Client: How does an antibody grip a surface where acidic side chains crowd beside arginines and nonpolar patches? My target is a DUF4258 domain-containing protein from Acrocarpospora.

Target: MSYRAELHSFASAQMKGLPFEAIQALAARTAELIEEPWDAVAVYPDDPSFRRTVFGEFGVVSFHLDDKAEVILIYGVWAG

Starting Fv: VH: QVQLVQSGAEVKKPGASVKVSCKASGYTFTGYGMHWVRQAPGQGLEWIGKILTKSGTAHFNQKFEDRATLTVDRSTSTVYMELSSLRSEDTAVYYCAKTFKGALDYWGQGTTVTVSS VL: DIQMTQSPSSLSASVGDRVTITCRTSGNAQNDIAWYQQKPGKAPKLLIYNANILQDAVPSRFSGSGSGTDYTLTISSLQPEDFATYYCQHGGDNSLTFGGGTKVEIK

Modelled complex:
């Protein structure tokens, strides 16, 4: 089985303010994470399932890994 | 029982290329990335790069970006690493290794590549 | 890329000794640290991932600890099969780096 990505409503709202190029970069990085979900930086050192990574040169995406369900839940998108 | 089996030893002259294969079994091949790491005689471990086995997308240590190529054959569950413009300092054991939670949990047996004139 | 400084580069120890190996990182590694054991002529073997999680089938005398920029591998009571070279590793964001290694030798 392989991971699937889901967007929290908070992250969906944050995406509405992004230029098209940033949305493309986020989609490309998300596609990589689906194949290697742990290839990011831990947000909390004592809970490695919460991770963040850069997308292109635009910003940072924060997500939670549910290994049992094989879900990447994107809960934060920050550009700048 | 996860197993990574690599192709045999190679002897090359400077300027040549080498292509090493890594055949995977015992797990869902497209569910994990494959990394390549080398070790020169008496030296430590050096990361070359990785390939995402489902998409075929590759990423490299900047040192190797212009000489290394990673490819995948999903029908045979095999990854290939090619290193071109070989120099004597490329003499090393080359390993493939499977990703697991930011680490490398299973490694191939290693392929010795010797570059000499 | 986070740079890794591993110390000591070598050590001599006796069976039964408590052995401590240190890995320092150039920036906060956020516990994205793995430890490997390598015996001569063999591929490395994963011991610990996420700084402190023991890989399946690895003996409980191995443990990992640390945070931020300082990480430690400990062998609580050294056994004859533990004489090997040990490496730390950091990875993420399409990059992976190893420490320089620590050779553990019989005294």
């Amino acid at each position: 089985m392989s991971y699937r990505a889901e967007l929290h409503s908070f992250a969906s709202a944050q995406m509405k303010g992004l230029p098209f190029e940033a949305i493309q970069a986020l989609a490309a990085r998300t596609a990589e994470l689906i194949e290697e979900p742990w290839d990011a930086v831990a947000v909390y050192p004592d809970d490695p399932s919460f991770r963040r990574t850069v997308f292109g040169e635009f910003g940072v995406v924060s997500f939670h890994l549910d290994d049992k369900a094989e879900v990447i839940l994107i809960y934060g998108v920050w550009a700048g | 029982q996860v197993q990574l089996v690599q192709s045999g030893a190679e002897v090359k002259k400077p300027g040549a290329s080498v292509k090493v294969s890594c055949k995977a079994s015992g797990y869902t091949f497209t569910g994990y990335g494959m990394h390549w790491v080398r070790q020169a005689p008496g030296q430590g471990l050096e990361w070359i790069g990785k390939i995402l086995t489902k998409s075929g997308t590759a990423h490299f240590n900047q040192k190797f970006e212009d000489r290394a190529t990673l490819t995948v054959d999903r029908s045979t569950s095999t990854v290939y690493m090619e290193l071109s413009s070989l120099r004597s300092e490329d003499t090393a054991v080359y390993y493939c290794a499977k990703t697991f939670k930011g680490a490398l949990d299973y490694w191939g047996q290693g392929t010795t590549v010797t570059v000499s004139s | 890329d986070i740079q890794m400084t591993q110390s000591p580069s070598s050590l001599s120890a006796s069976v039964g000794d408590r052995v401590t190996i240190t890995c320092r990182t150039s920036g906060n590694a956020q516990n994205d640290i793995a430890w490997y054991q390598q015996k001569p002529g063999k591929a490395p073997k994963l011991l610990i991932y996420n700084a402190n999680i023991l890989q399946d089938a690895v003996p409980s005398r191995f443990s990992g600890s640390g945070s931020g920029t300082d990480y430690t591998l400990t062998i609580s009571s050294l056994q004859p099969e533990d004489f090997a070279t040990y490496y730390c590793q950091h990875g993420g964001d399409n990059s992976l780096t190893f420490g320089g290694g620590t050779k553990v030798e019989i005294k």

Consultant: It has to reconcile charge with shape. All structures and binding changes here are computed, not measured. HC and LC denote the antibody's heavy and light chains, each numbered sequentially. The template is the best design so far.

Client: Does HC T53S/LC D93G reduce affinity?

Consultant: Yes, sharply, by prediction. LC Asp93 in the template salt-bridges target Arg29 and hydrogen-bonds to Asp39 and Thr53, while HC Thr53 only grazes the target. The variant has no reliable pose, plausibly because glycine lacks the carboxylate.

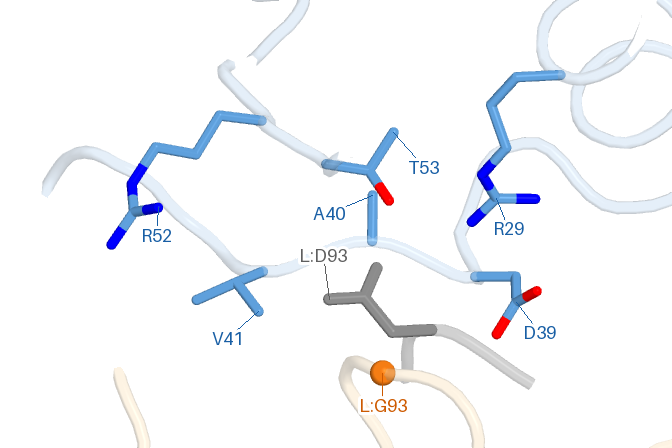
LC D93G near target Arg29, Asp39 and Thr53, with the old side chain gray, the new orange and target residues blue. Dashes in these pictures mark polar contacts in a single prediction; the text follows the consensus of the predictions, so the two can differ.

Client: Is my colleague right that HC H35K/LC D32L binds more poorly?

Consultant: Yes, predicted binding is far weaker, with no dependable pose. HC His35 normally hydrogen-bonds to target Glu36, and LC Asp32 engages target Arg51 and the Ala42 backbone. Leucine cannot replace those polar links, though either substitution could be responsible.

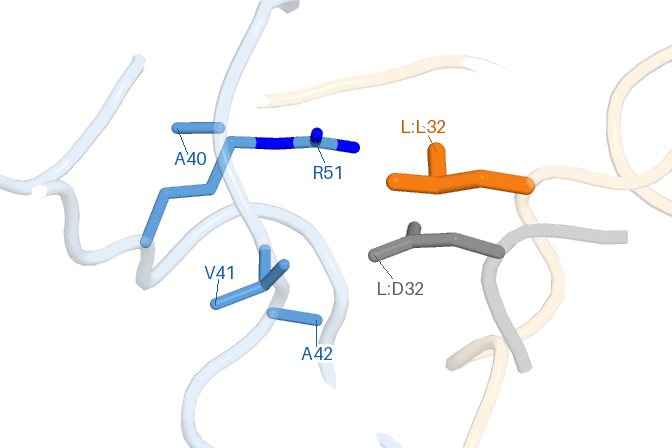
LC D32L near target Ala42 and Arg51.

Client: What happens with HC K50N/LC D32E?

Consultant: Predicted binding plunges, and the pose is uncertain. Asparagine removes the charge that pairs HC Lys50 with target Glu36 and Asp39. Glutamate keeps the charge facing target Arg51 but may reach too far.

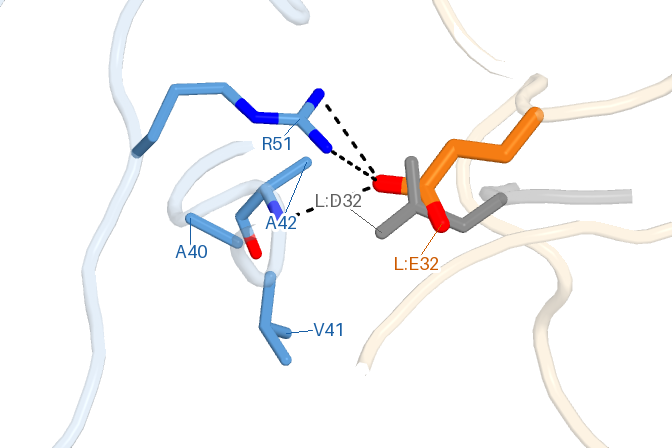
LC D32E near target Ala42 and Arg51.

Client: Does HC S55T/LC N94L lower affinity?

Consultant: Yes, the prediction is weaker. HC Thr55 loses serine's hydrogen bonds to target Glu35. LC Leu94 rests against target Arg29 but gives up asparagine's bond to Glu32. That packing apparently fails to repay the losses.

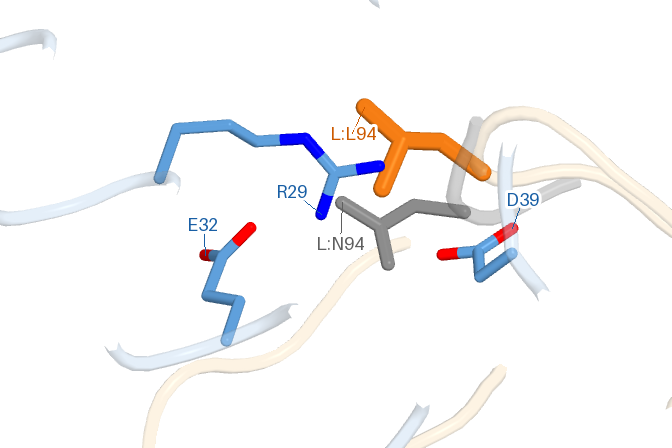
LC N94L near target Arg29, Glu32 and Asp39.

Client: Is HC L52N/LC D93E a poorer binder, as my colleague thinks?

Consultant: Yes, much poorer in the model, with no trustworthy pose. HC Leu52 lies against target Glu32, Glu35 and Glu36, where asparagine offers less nonpolar surface. A longer acid at LC 93 may also misalign its bonds.

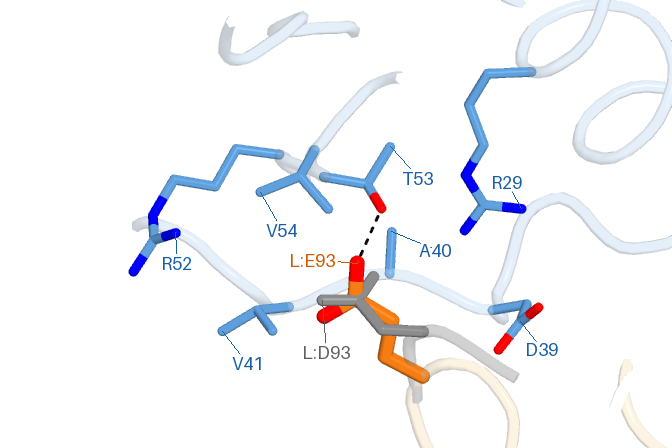
LC D93E near target Arg29, Asp39 and Thr53.

Client: If I introduce LC Q30I/L96W, what happens?

Consultant: Predicted binding increases. LC Ile30 trades glutamine's hydrogen bond to the target Ala42 backbone for packing against Ala42, Tyr44 and Pro45. LC Trp96 touches and hydrogen-bonds to target Asp39, where leucine had no lasting contact. Both may help, and this becomes the template.

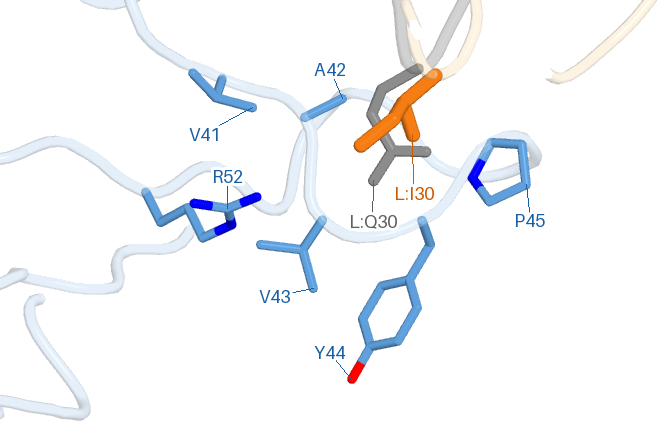
LC Q30I near target Ala42, Tyr44 and Pro45.

Client: Does HC K101V/LC D93S reduce affinity?

Consultant: Yes, a steep fall is predicted, without a credible pose. HC Lys101 lies against target Trp38 and salt-bridges Asp67, while LC Asp93 pairs with target Arg29. Neither replacement carries the charge for those pairings.

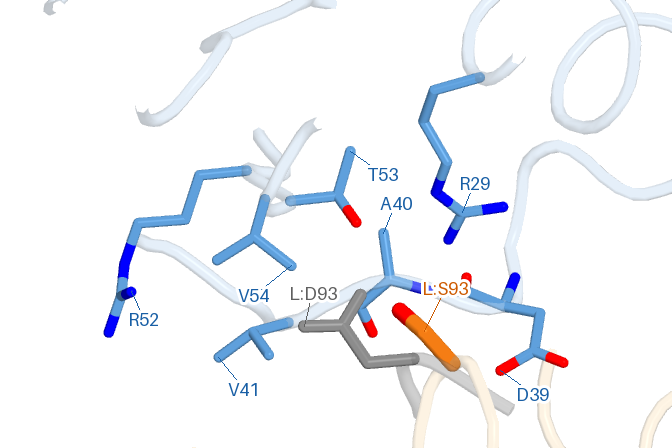
LC D93S, overlaid on the earlier design's pose, near target Arg29, Asp39 and Thr53.

Client: My colleague expects HC H35F/G102Y to bind more poorly. Does it?

Consultant: Yes, far more poorly by prediction. Phenylalanine cannot make histidine's hydrogen bond to target Glu36. HC Tyr102 merely brushes target Trp38 and Arg51, and neighboring HC Lys101 loses its bridge to target Asp67.

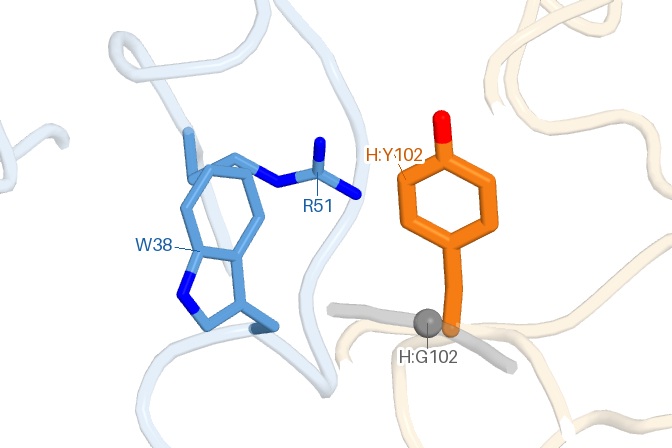
HC G102Y near target Trp38 and Arg51.

Client: What follows from HC T57V/LC N94R?

Consultant: Predicted binding rises. HC Val57 packs against target Glu32, which threonine only skimmed. LC Arg94 keeps the backbone bond to target Asp39, lies along Arg29, and adds hydrogen bonds to Thr53 and the Val54 backbone. These gains seem to outweigh the like charge of Arg29. This is the new template.

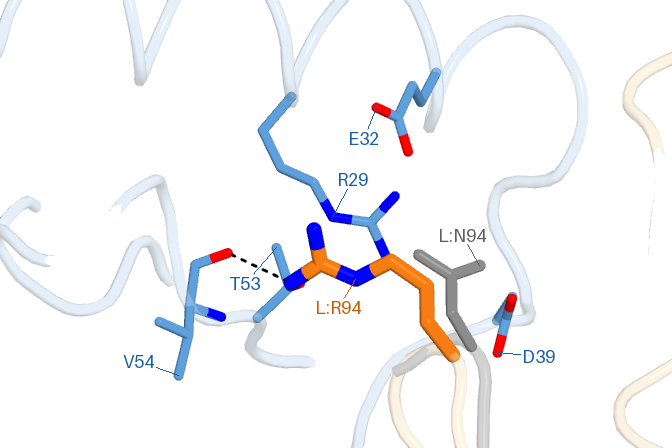
LC N94R near target Arg29, Asp39, Thr53 and Val54.

Client: Does HC V57E/LC D93E cost affinity?

Consultant: Yes, heavily in the prediction, and no pose is convincing. HC Glu57 would put negative charge beside target Glu32. Lengthening LC Asp93 may again disturb its bonds to target Arg29 and Thr53, and now Val54.

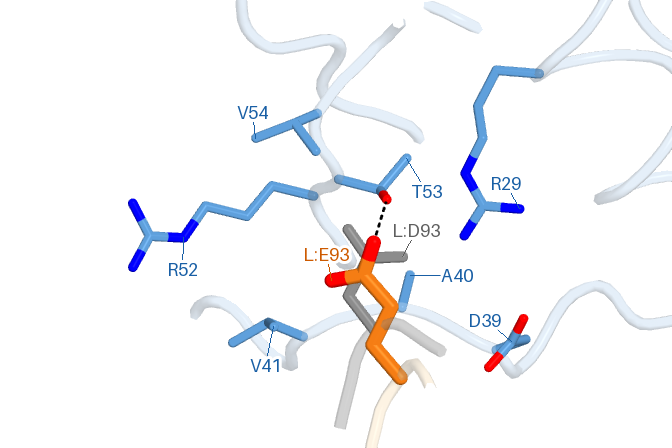
LC D93E near target Arg29, Thr53 and Val54.

Client: Is my colleague right to expect weaker binding from HC Y32N/LC I30V?

Consultant: No, it is predicted to bind more strongly. LC Val30 retains isoleucine's packing against target Ala42, Tyr44 and Pro45. HC Asn32, like tyrosine, hardly meets the target, though HC Thr53 gains a backbone bond to target Glu35. The contacts explain little of the gain. Both substitutions enter the template.

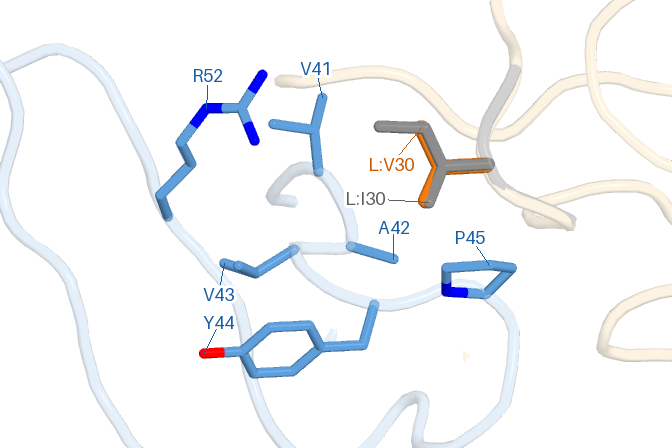
LC I30V near target Ala42, Tyr44 and Pro45.

Client: Suppose I introduce HC G31T/L52M?

Consultant: Predicted binding decreases. HC Thr31 adds packing against target Met1, and HC Met52 keeps Glu32 but exchanges Glu35 for Glu36 and Asp39. HC His35 and Thr99 lose their hydrogen bonds to target Glu36, which may be the cost.

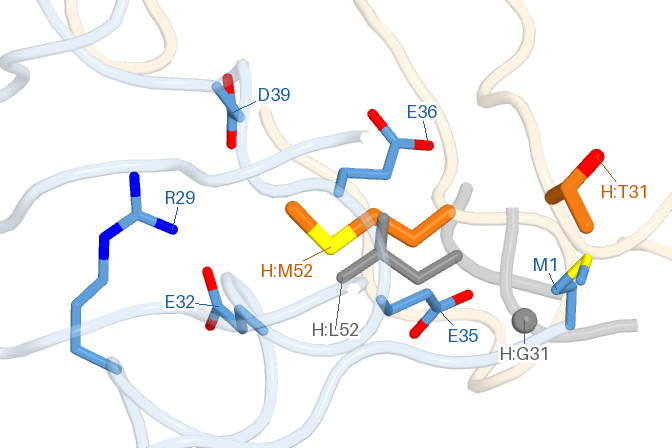
HC L52M and G31T near target Met1, Glu32, Glu35, Glu36 and Asp39.

Client: Does HC G31H/T99K weaken binding?

Consultant: Yes, greatly, by prediction. HC His31 reaches target Met1, and HC Lys99 replaces threonine's hydrogen bond to Glu36 with salt bridges to Glu36 and Asp39. But HC His35 and Lys50 lose their links to Glu36, so the added lysine may displace existing partners.

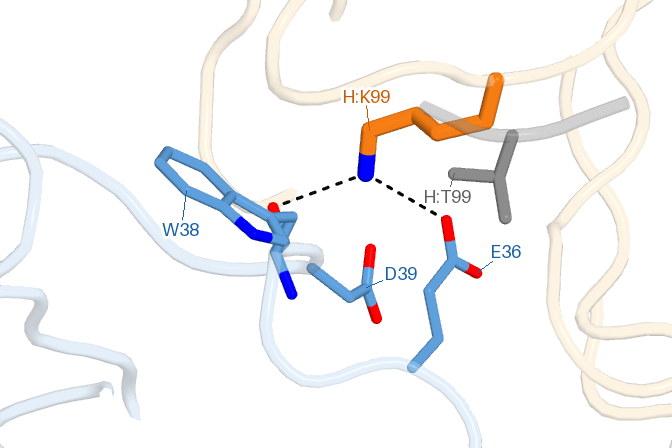
HC T99K near target Glu36, Trp38 and Asp39.

Client: My colleague suspects HC T28V/LC D93Y binds more poorly. True?

Consultant: Yes, the modelled loss is large. HC position 28 only grazes target Met1 either way. LC Tyr93 leans on target Arg29 and Val54 without aspartate's salt bridge or hydrogen bonds, making it the likelier cause.

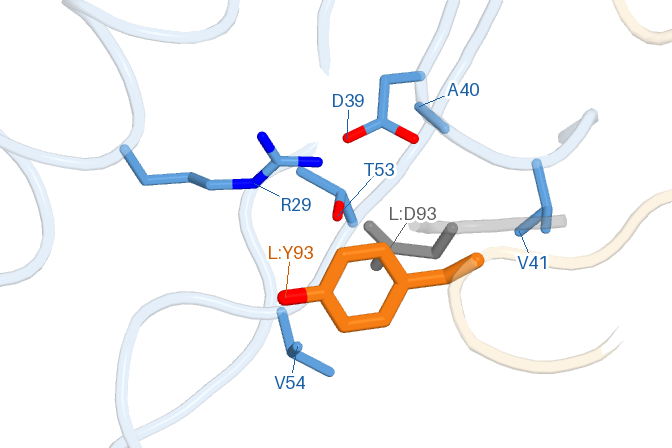
LC D93Y near target Arg29, Thr53 and Val54.

Client: What does HC K54R/LC D32L do?

Consultant: Predicted binding drops steeply. HC Arg54 preserves lysine's contacts with target Glu35, whereas LC Leu32 forfeits the bonds to target Arg51 and Ala42. That points toward the leucine, although heavy-chain hydrogen bonds to target Glu36 also disappear.

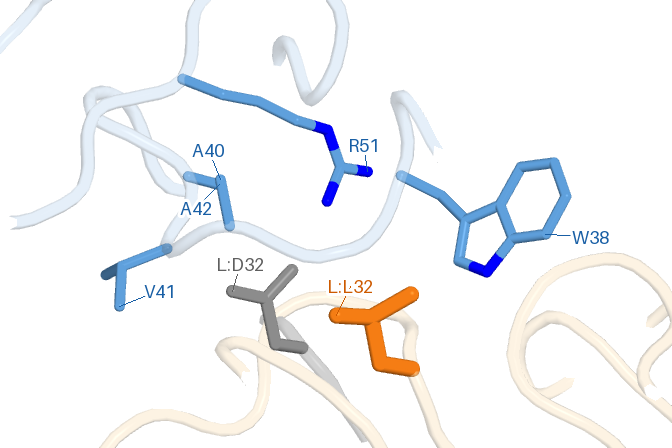
LC D32L near target Trp38, Ala42 and Arg51.

Client: Does HC G33A/K101R reduce affinity?

Consultant: No, predicted binding is about the same. HC Ala33 adds packing against target Glu36, and HC Arg101 reproduces lysine's contacts with target Trp38 and Asp67. The template stays.

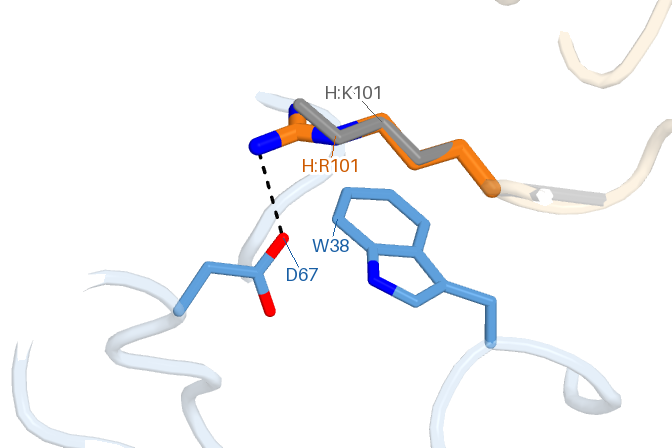
HC K101R near target Trp38 and Asp67.

Client: Which design is best overall?

Consultant: The one carrying HC Y32N/T57V and LC Q30V/N94R/L96W. It has a confidently modelled interface and far stronger predicted binding than the start.

Final Fv: VH: QVQLVQSGAEVKKPGASVKVSCKASGYTFTGNGMHWVRQAPGQGLEWIGKILTKSGVAHFNQKFEDRATLTVDRSTSTVYMELSSLRSEDTAVYYCAKTFKGALDYWGQGTTVTVSS VL: DIQMTQSPSSLSASVGDRVTITCRTSGNAVNDIAWYQQKPGKAPKLLIYNANILQDAVPSRFSGSGSGTDYTLTISSLQPEDFATYYCQHGGDRSWTFGGGTKVEIK

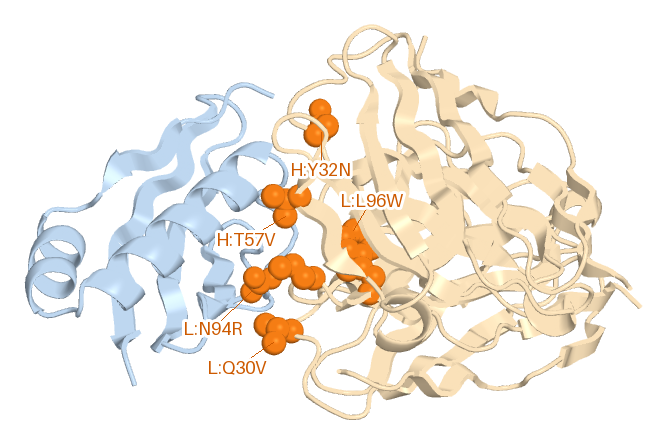
The whole final complex, with the target pale blue, the binder pale orange and side chains differing from the start as orange spheres.

Client: What does this target want from a binder?

Consultant: The predictions favor HC His35, Lys50 and Thr99 as polar partners for target Glu36, with Lys50 also meeting Asp39. They favor HC Ser55 bonding to target Glu35, HC Leu52 and Val57 packing against target Glu32, and lysine or arginine at HC 101 for target Trp38 and Asp67.

On the light chain, they favor short acids, Asp32 and Asp93, facing target Arg51 and Arg29. A branched nonpolar side chain at LC 30 suits target Ala42, Tyr44 and Pro45, while LC Arg94 and Trp96 combine packing with hydrogen bonds to the target's Thr53 and Asp39, respectively.

Substitutions come in pairs throughout, so individual roles are inferences. Still, the predictions argue against lengthening or neutralizing those aspartates, placing an acid beside target Glu32, or crowding the partners of target Glu36.